# Reading the interface between a minibinder and a DUF4242 protein

The starting design is an 88-residue minibinder that lays its β-strands against a bacterial DUF4242 domain-containing protein.

Starting design: QRIEGSTVRILPYDDDTYLLVYRFTWHGITALVNEPFKKGERRVIDVEYDPDEDSVTIPLDRRRDLVITFDPETGRLRLRVEDRRRGQ

Target: MPLYIIERNFAEQLELDDHAVVSISKINGDVGVNWLFSFLSADKRKTYCLYEAKDPESIREAARRANVPADKIVEVSQAFGASMVALQAAGVAKVAA

Binder strand 3 pairs with a target strand through backbone hydrogen bonds to target Ser38 and Leu40, while hydrophobic binder side chains gather around target Phe37 and Phe39. Binder strands 1 and 2 cover the target helix that carries Asp18 through Lys26, and strand 7 meets the backbone of target Val85.

All structures and binding effects here are computed, not measured. Each mutant is made from the running best, the most favorably predicted binder so far, and mutations always refer to binder residues.

## The paired strand and its surroundings

Q: Binder Leu32 rests against target Leu16 and Trp35 and shares a backbone hydrogen bond with target Ser38. Would the Leu32Phe mutant be predicted to bind less well than the starting design?

A: Yes, less well. The mutant cannot be placed reliably on the target, so its contacts are unknown. A rigid aromatic ring may fit poorly where leucine sat.

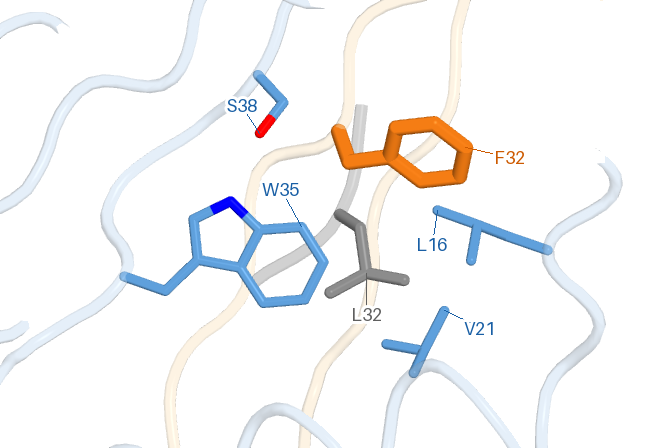
Leu32Phe, with the old side chain in gray, the new one in orange, and target Leu16, Val21, Trp35 and Ser38 in blue. The close-ups each come from a single predicted structure, whose polar contacts are dashed; a bond that most other predictions lack is treated as absent in the text.

Q: Binder Tyr13 lies against target Ser25 and Lys26 and hydrogen bonds with both. Is Tyr13Ser expected to weaken or strengthen binding?

A: It is expected to weaken it, and no dependable bound arrangement emerges. Serine keeps a hydroxyl but probably lacks the reach and surface to cover this part of the helix.

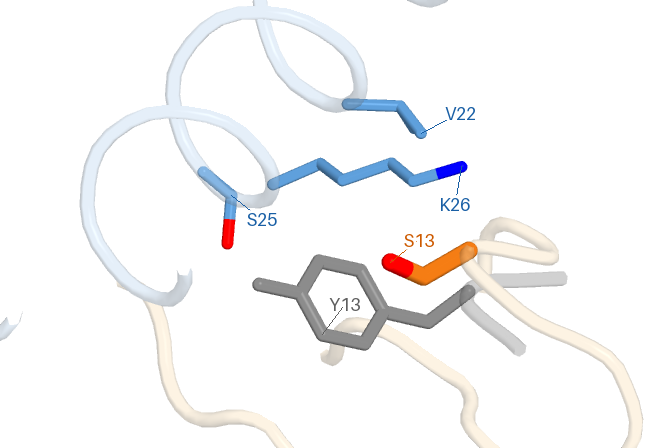
Tyr13Ser beside target Val22, Ser25 and Lys26.

Q: Binder Leu60 contacts target Leu36, while binder Val81 only grazes target Leu3, Gln78 and Ala82. Should Leu60Asp with Val81Leu go into affinity maturation?

A: No; the pair is predicted to undermine binding severely and leaves the binder's placement uncertain. A carboxylate beside a hydrophobic side chain is a plausible cause, although neither mutation is tested alone.

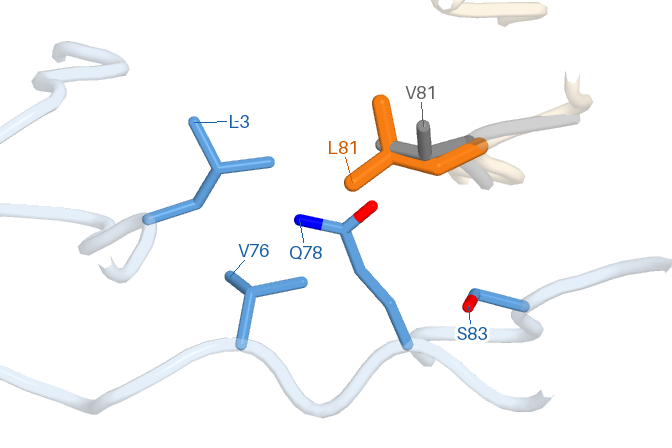
Val81Leu, overlaid on the earlier design's pose, near target Leu3, Val76, Gln78 and Ser83.

Q: Binder Leu60 and Leu77 touch target Leu36 and Phe39, respectively. With Leu60Val and Leu77Val together, is computed binding increased, decreased or unchanged?

A: Greatly decreased, with no trustworthy model of the complex. Both side chains become shorter, so either may fall short of its hydrophobic partner. The starting design remains the running best.

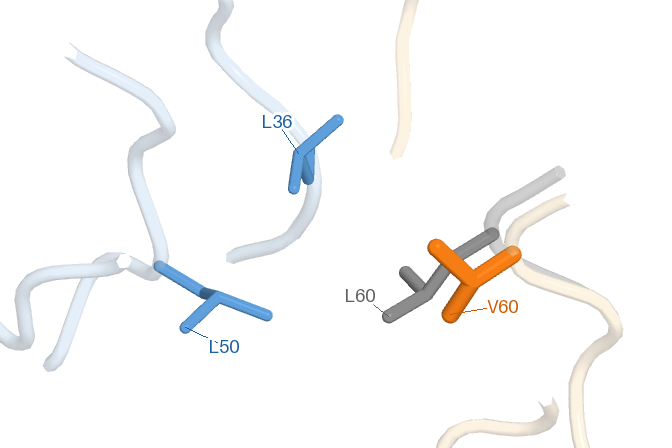
Leu60Val, overlaid on the earlier design's pose, near target Leu36 and Leu50.

## Around target Phe39 and Leu40

Q: Binder Leu77 leans on target Phe39. Would the Leu77Phe mutant be predicted to bind more weakly than the running best, or more strongly?

A: Much more strongly, and it becomes the running best. Binder Phe77 still meets target Phe39, and binder Tyr13 gains a hydrogen bond to the backbone of target Lys26. The larger ring probably fills the space beside its aromatic partner more completely.

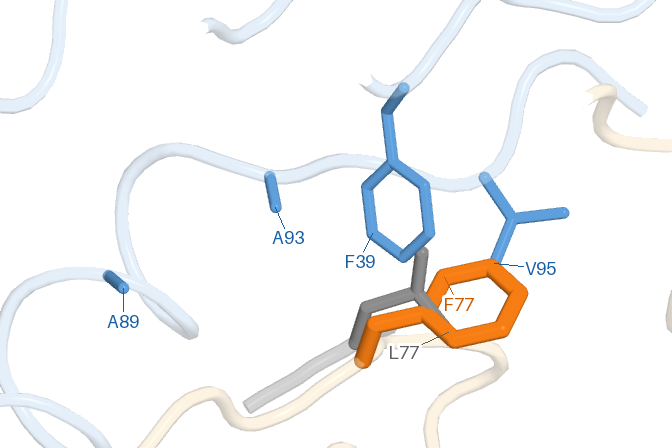
Leu77Phe among target Phe39, Ala89, Ala93 and Val95.

Q: Binder Ala31 sits against target Phe37 and Phe39. Could you check whether Ala31Leu gives the target a stronger predicted partner than the running best?

A: No, a far weaker one, whose position on the target is unresolved. In this sequence background, the extra bulk may crowd the two target rings.

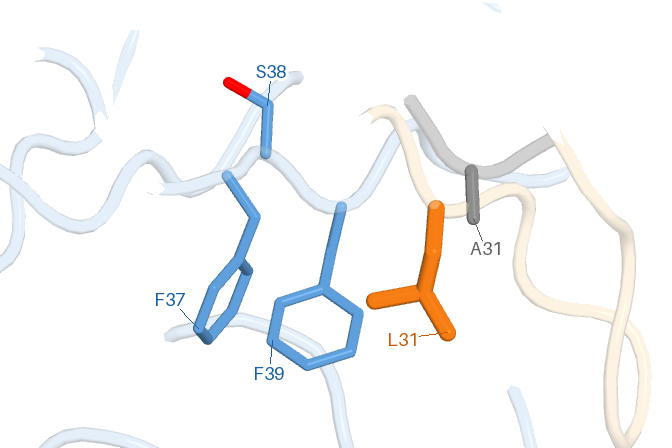
Ala31Leu next to target Phe37, Ser38 and Phe39.

Q: Binder Arg9 forms a salt bridge with target Asp18, and binder Leu11 touches target Asp18 and Val22. Binder Phe77 and Arg80 contact target Phe39 and Ala82, respectively. Would a mutant combining Arg9Lys, Leu11Glu, Phe77Asp and Arg80Glu be expected to bind less well?

A: Yes, far less well, and no convincing complex forms in the prediction. The causes cannot be separated, but acids replace hydrophobic contact residues, and binder Glu11 might also repel target Asp18.

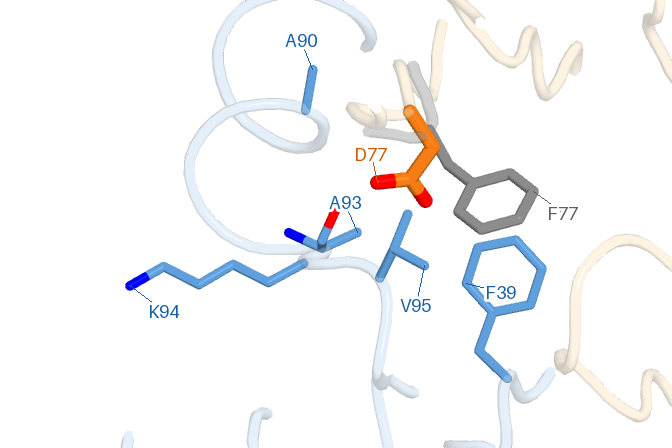
Phe77Asp, overlaid on the earlier design's pose, near target Phe39, Ala93, Lys94 and Val95.

Q: Binder Thr30 pairs its backbone with that of target Leu40. Does Thr30Met weaken or strengthen modelled binding?

A: It weakens it. The backbone bond survives, the methionine adds packing against target Leu40, and binder Phe24 reaches target Phe37. These added contacts do not explain the decline.

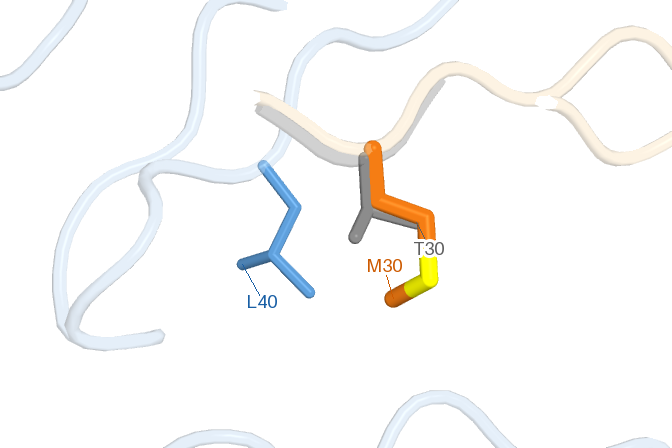
Thr30Met alongside target Leu40.

Q: Binder Thr30 and Leu32 pair with the target strand, and the leucine also touches target Leu16, Val21 and Trp35. Binder Lys38 and Asp65 make no lasting target contact. Should Thr30Ser, Leu32Arg, Lys38Arg and Asp65Arg advance together?

A: No; they are predicted to undermine binding badly. Strand pairing persists, binder Ser30 packs against target Leu40, and binder Phe24 meets target Phe37, but binder Arg32 loses target Leu16 and Val21. Binder Tyr13, Val21 and Arg23 also give up contacts. A charge in the hydrophobic site at position 32 may be responsible, though it is not isolated here.

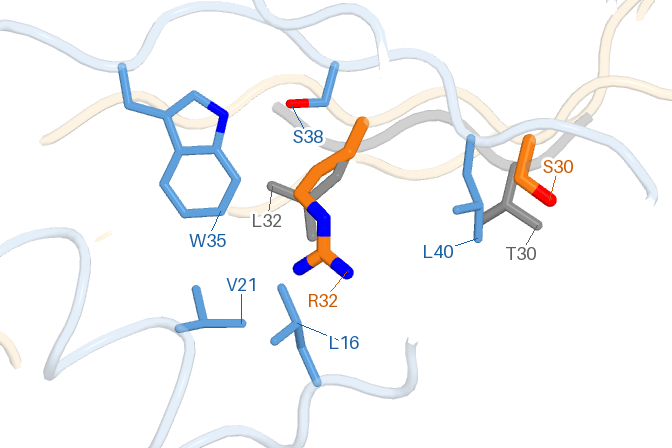
Leu32Arg and Thr30Ser with target Leu16, Val21, Trp35, Ser38 and Leu40.

## The flanks of the interface

Q: Binder Tyr13 engages target Ser25 and Lys26 through both packing and hydrogen bonds. How would you classify predicted binding after Tyr13Asn: increased, decreased or unchanged?

A: Sharply decreased. The binder shifts, and its Asn13 keeps only the hydrogen bond from its own backbone to target Lys26. As with serine, a small polar group seems unable to stand in for the ring.

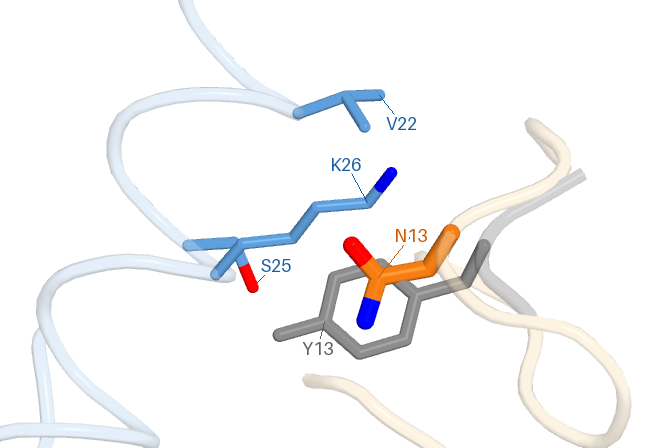
Tyr13Asn facing target Val22, Ser25 and Lys26.

Q: Binder Ile29, on strand 3, contacts target Phe39. Would the Ile29Val mutant be expected to bind more weakly or more strongly than the running best?

A: More strongly, and Ile29Val joins Leu77Phe in the running best. Valine keeps the contact with target Phe39, while binder Arg80 loses its contact with target Ala82. The contacts offer no clear explanation, though trimming a methyl group might ease crowding.

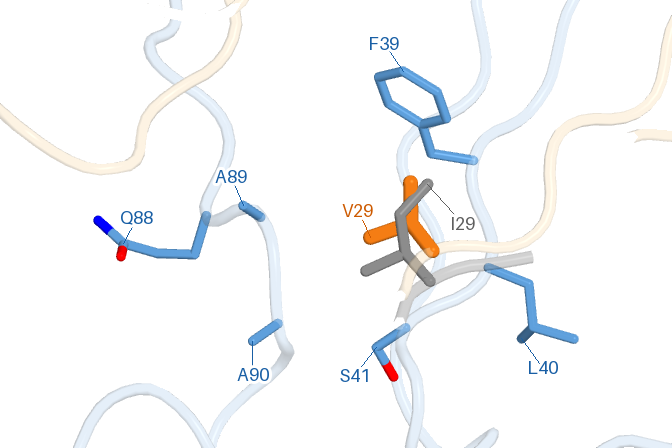
Ile29Val near target Phe39, Leu40, Ser41 and Ala89.

Q: Binder Arg76, on strand 7, lies along target Leu87 and Gln88. Can you tell whether Arg76Glu gives the target a stronger predicted partner?

A: No, a roughly equivalent one, so the running best stays. Glutamate only brushes target Ala86 and Leu87, which suggests that the arginine's packing contributes little here.

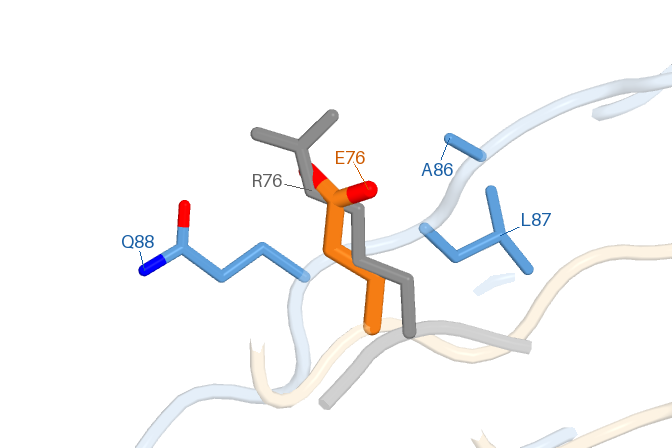
Arg76Glu beside target Ala86, Leu87 and Gln88.

## Binder strand 3 and the target helix

Q: Binder Ala31 touches target Phe37 and Phe39, and binder Leu32 touches target Leu16, Val21 and Trp35 while pairing with target Ser38. Binder Glu35 and Asp83 have no stable target partner. Would combining Ala31Leu, Leu32Met, Glu35Arg and Asp83Pro give poorer predicted binding?

A: No, this mutant is predicted to bind better, and all four mutations enter the running best. Binder Leu31 rests on target Phe37, and binder Met32 keeps the leucine's contacts while adding packing against target Ser38. Binder Arg35 hydrogen bonds to the backbone of target Leu36, and binder Pro83 meets target Phe80. Among other shifts, binder Arg64 gains a hydrogen bond to target Gln78 and binder Trp26 leaves target Phe39.

No single mutation can take the credit. Since Ala31Leu alone was strongly disfavored, its effect apparently depends on its neighbors, perhaps the flexible Met32 or the previously acquired Val29.

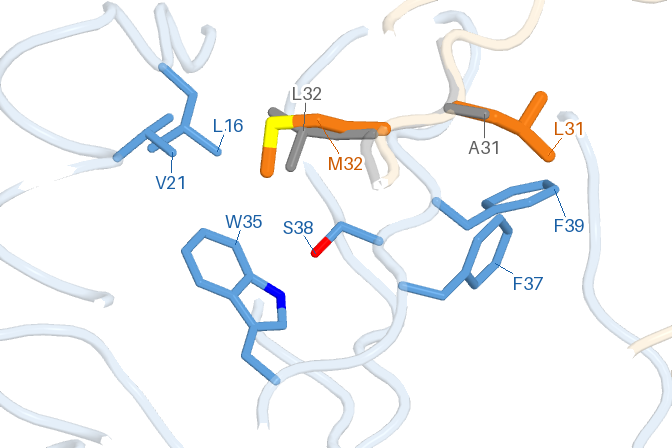
Leu32Met and Ala31Leu with target Leu16, Val21, Trp35, Phe37, Ser38 and Phe39.

Q: Binder Leu19, on strand 2, covers target Val21 and Val22. Does Leu19His weaken or strengthen computed binding?

A: It weakens it greatly, and the binder has no well-defined placement. The polar imidazole is probably a poor match for the valines on this helix face.

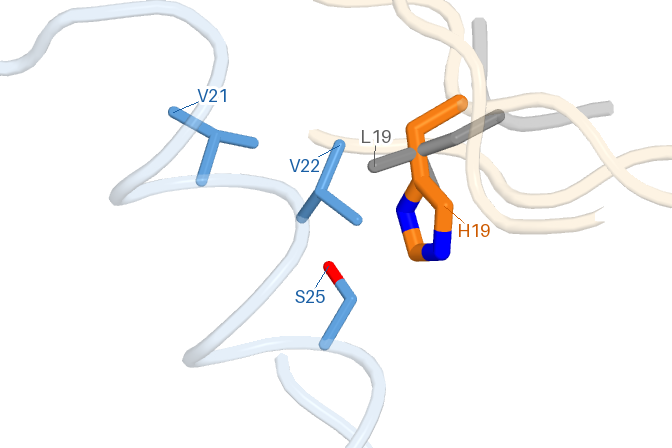
Leu19His opposite target Val21, Val22 and Ser25.

Q: Binder Met32 nestles among target Leu16, Val21, Trp35 and Ser38, and binder Arg35 bonds to the backbone of target Leu36. Binder Glu48 and Asp65 lack consistent target contacts. Should Met32Arg, Arg35Glu, Glu48Arg and Asp65Arg go into affinity maturation?

A: No; predicted binding falls steeply, and the complex cannot be modelled with confidence. Arginine at binder position 32 is again a suspect, but both mutants carrying it also carry Asp65Arg, and this one removes binder Arg35 as well.

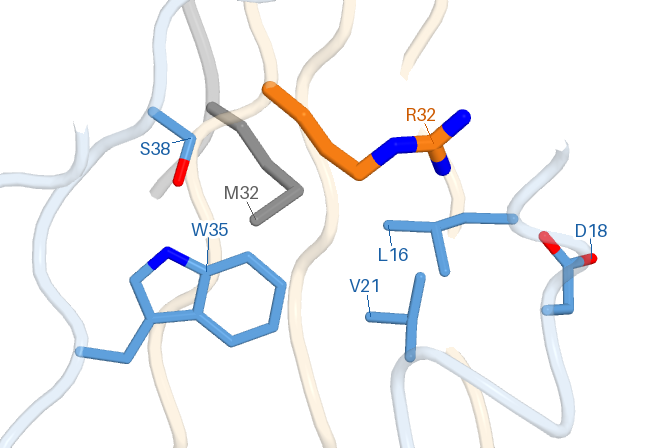
Met32Arg amid target Leu16, Asp18, Val21, Trp35 and Ser38.

Q: Binder Arg9 makes a salt bridge with target Asp18, and binder Leu11 lies over target Asp18 and Val22. Do Arg9Lys and Leu11Ile together leave predicted binding increased, decreased or unchanged?

A: Decreased. Lysine keeps the salt bridge and packs against target Asp18, isoleucine retains the leucine's partners, and binder Gly75 gains a backbone hydrogen bond with target Ala89. Nothing in these contacts accounts for the loss.

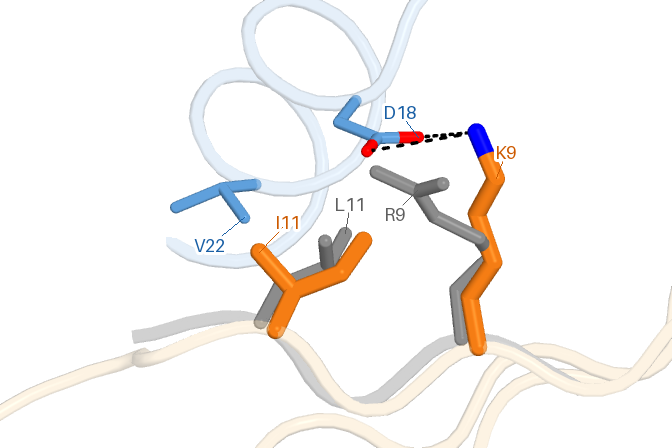
Leu11Ile and Arg9Lys over target Asp18 and Val22.

Q: Binder Leu31 presses on target Phe37. Would the Leu31Phe mutant be a weaker or a stronger predicted binder than the running best?

A: Much weaker. The new ring contacts target Phe39 instead, and binder Val29, Arg64 and Leu66 lose their contacts with target Ser41, Gln78 and Leu50, respectively. Phenylalanine may be too bulky to fit without disturbing the surrounding interface.

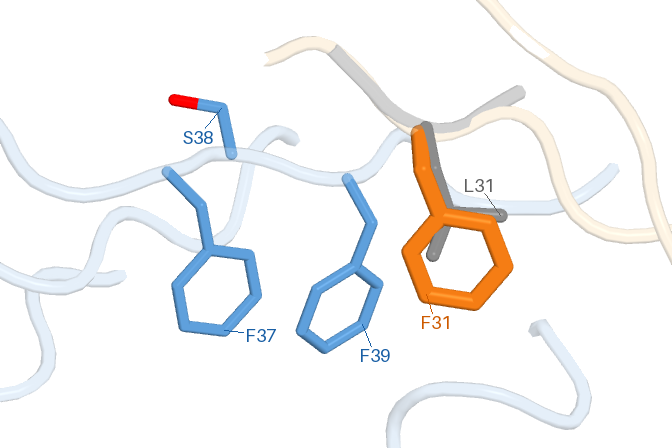
Leu31Phe against target Phe37, Ser38 and Phe39.

## Binder positions 30 and 76

Q: Binder Thr30 pairs with and packs against target Leu40, while binder Arg76 now touches target Ala86 and Gln88. Could you check whether Thr30Ser with Arg76Glu gives the target a stronger predicted partner?

A: Yes, a stronger one, and both mutations are carried forward. Serine preserves the contacts with target Leu40, while glutamate touches target Ala86 and forms a salt bridge with target Lys94. Binder Phe77 gains target Leu87, and binder Val29 loses target Ser41. The salt bridge is a plausible contributor, but Arg76Glu alone was neutral in an earlier background, so the serine or the intervening mutations may matter too.

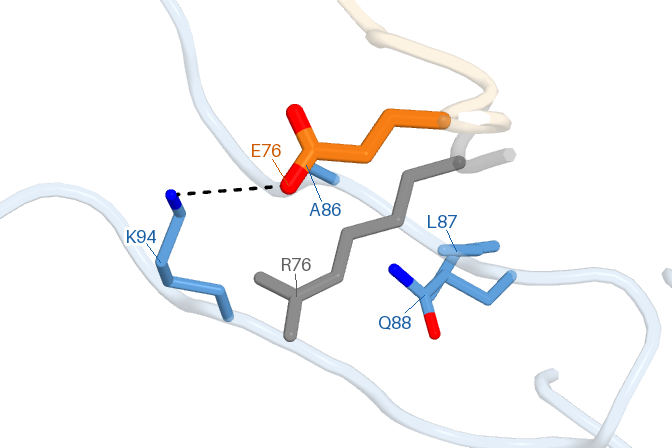
Arg76Glu with target Ala86, Leu87, Gln88 and Lys94.

Q: Binder Glu76 touches target Ala86 and pairs its charge with target Lys94. Would the Glu76Phe mutant be expected to bind less well than the running best?

A: Yes, less well, so glutamate stays. The ring spreads over target Ala86, Leu87 and Gln88 but cannot form the salt bridge. Binder Asn34 gains a hydrogen bond to the backbone of target Trp35, while binder Arg23, Phe77 and Leu79 lose contacts. The new packing apparently does not repay those losses.

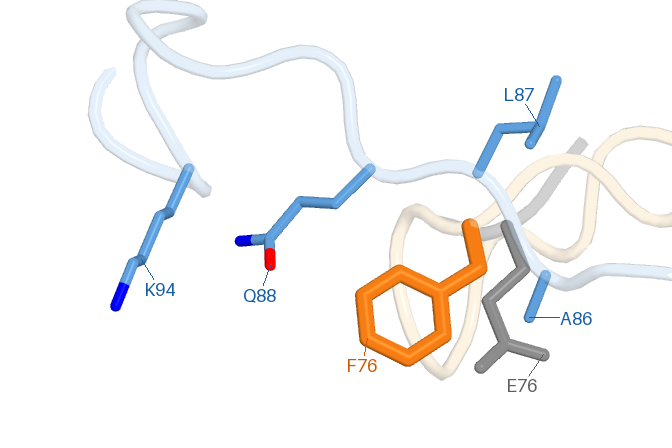
Glu76Phe with target Ala86, Leu87, Gln88 and Lys94.

## The whole interface

The best design overall carries Ile29Val, Thr30Ser, Ala31Leu, Leu32Met, Glu35Arg, Arg76Glu, Leu77Phe and Asp83Pro. It is predicted to bind far better than the starting design, and its interface is modelled with confidence.

Final design: QRIEGSTVRILPYDDDTYLLVYRFTWHGVSLMVNRPFKKGERRVIDVEYDPDEDSVTIPLDRRRDLVITFDPETGEFRLRVEPRRRGQ

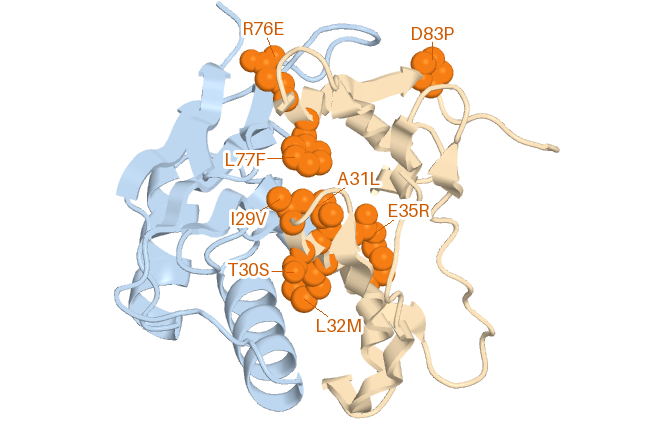
The final complex, with the target in pale blue, the binder in pale orange, and side chains that differ from the start as orange spheres.

The predictions favor a binder that pairs its backbone with the target along strands 3 and 7 and surrounds target Phe37 and Phe39 with hydrophobic side chains of suitable size. The clearest gains come from phenylalanine at binder position 77 and valine at 29. Position 32 suits leucine or methionine, while leucine at 31 is favored only in combination, here alongside binder Met32, Arg35 and Pro83.

Against the target helix, the predictions favor keeping binder Tyr13 for its ring and hydrogen bonds, Leu19 for hydrophobic cover, and the Arg9 and Leu11 pair beside target Asp18. On strand 7, they favor binder Glu76 within reach of target Lys94, in the company of binder Ser30.

They disfavor small polar residues at binder position 13, histidine at 19, methionine at 30, and phenylalanine at 31, 32 or 76. Mutants that put charges at hydrophobic positions 11, 32, 60 or 77, or shorten 60 and 77 together, also fare poorly, although that evidence comes entirely from combined mutations.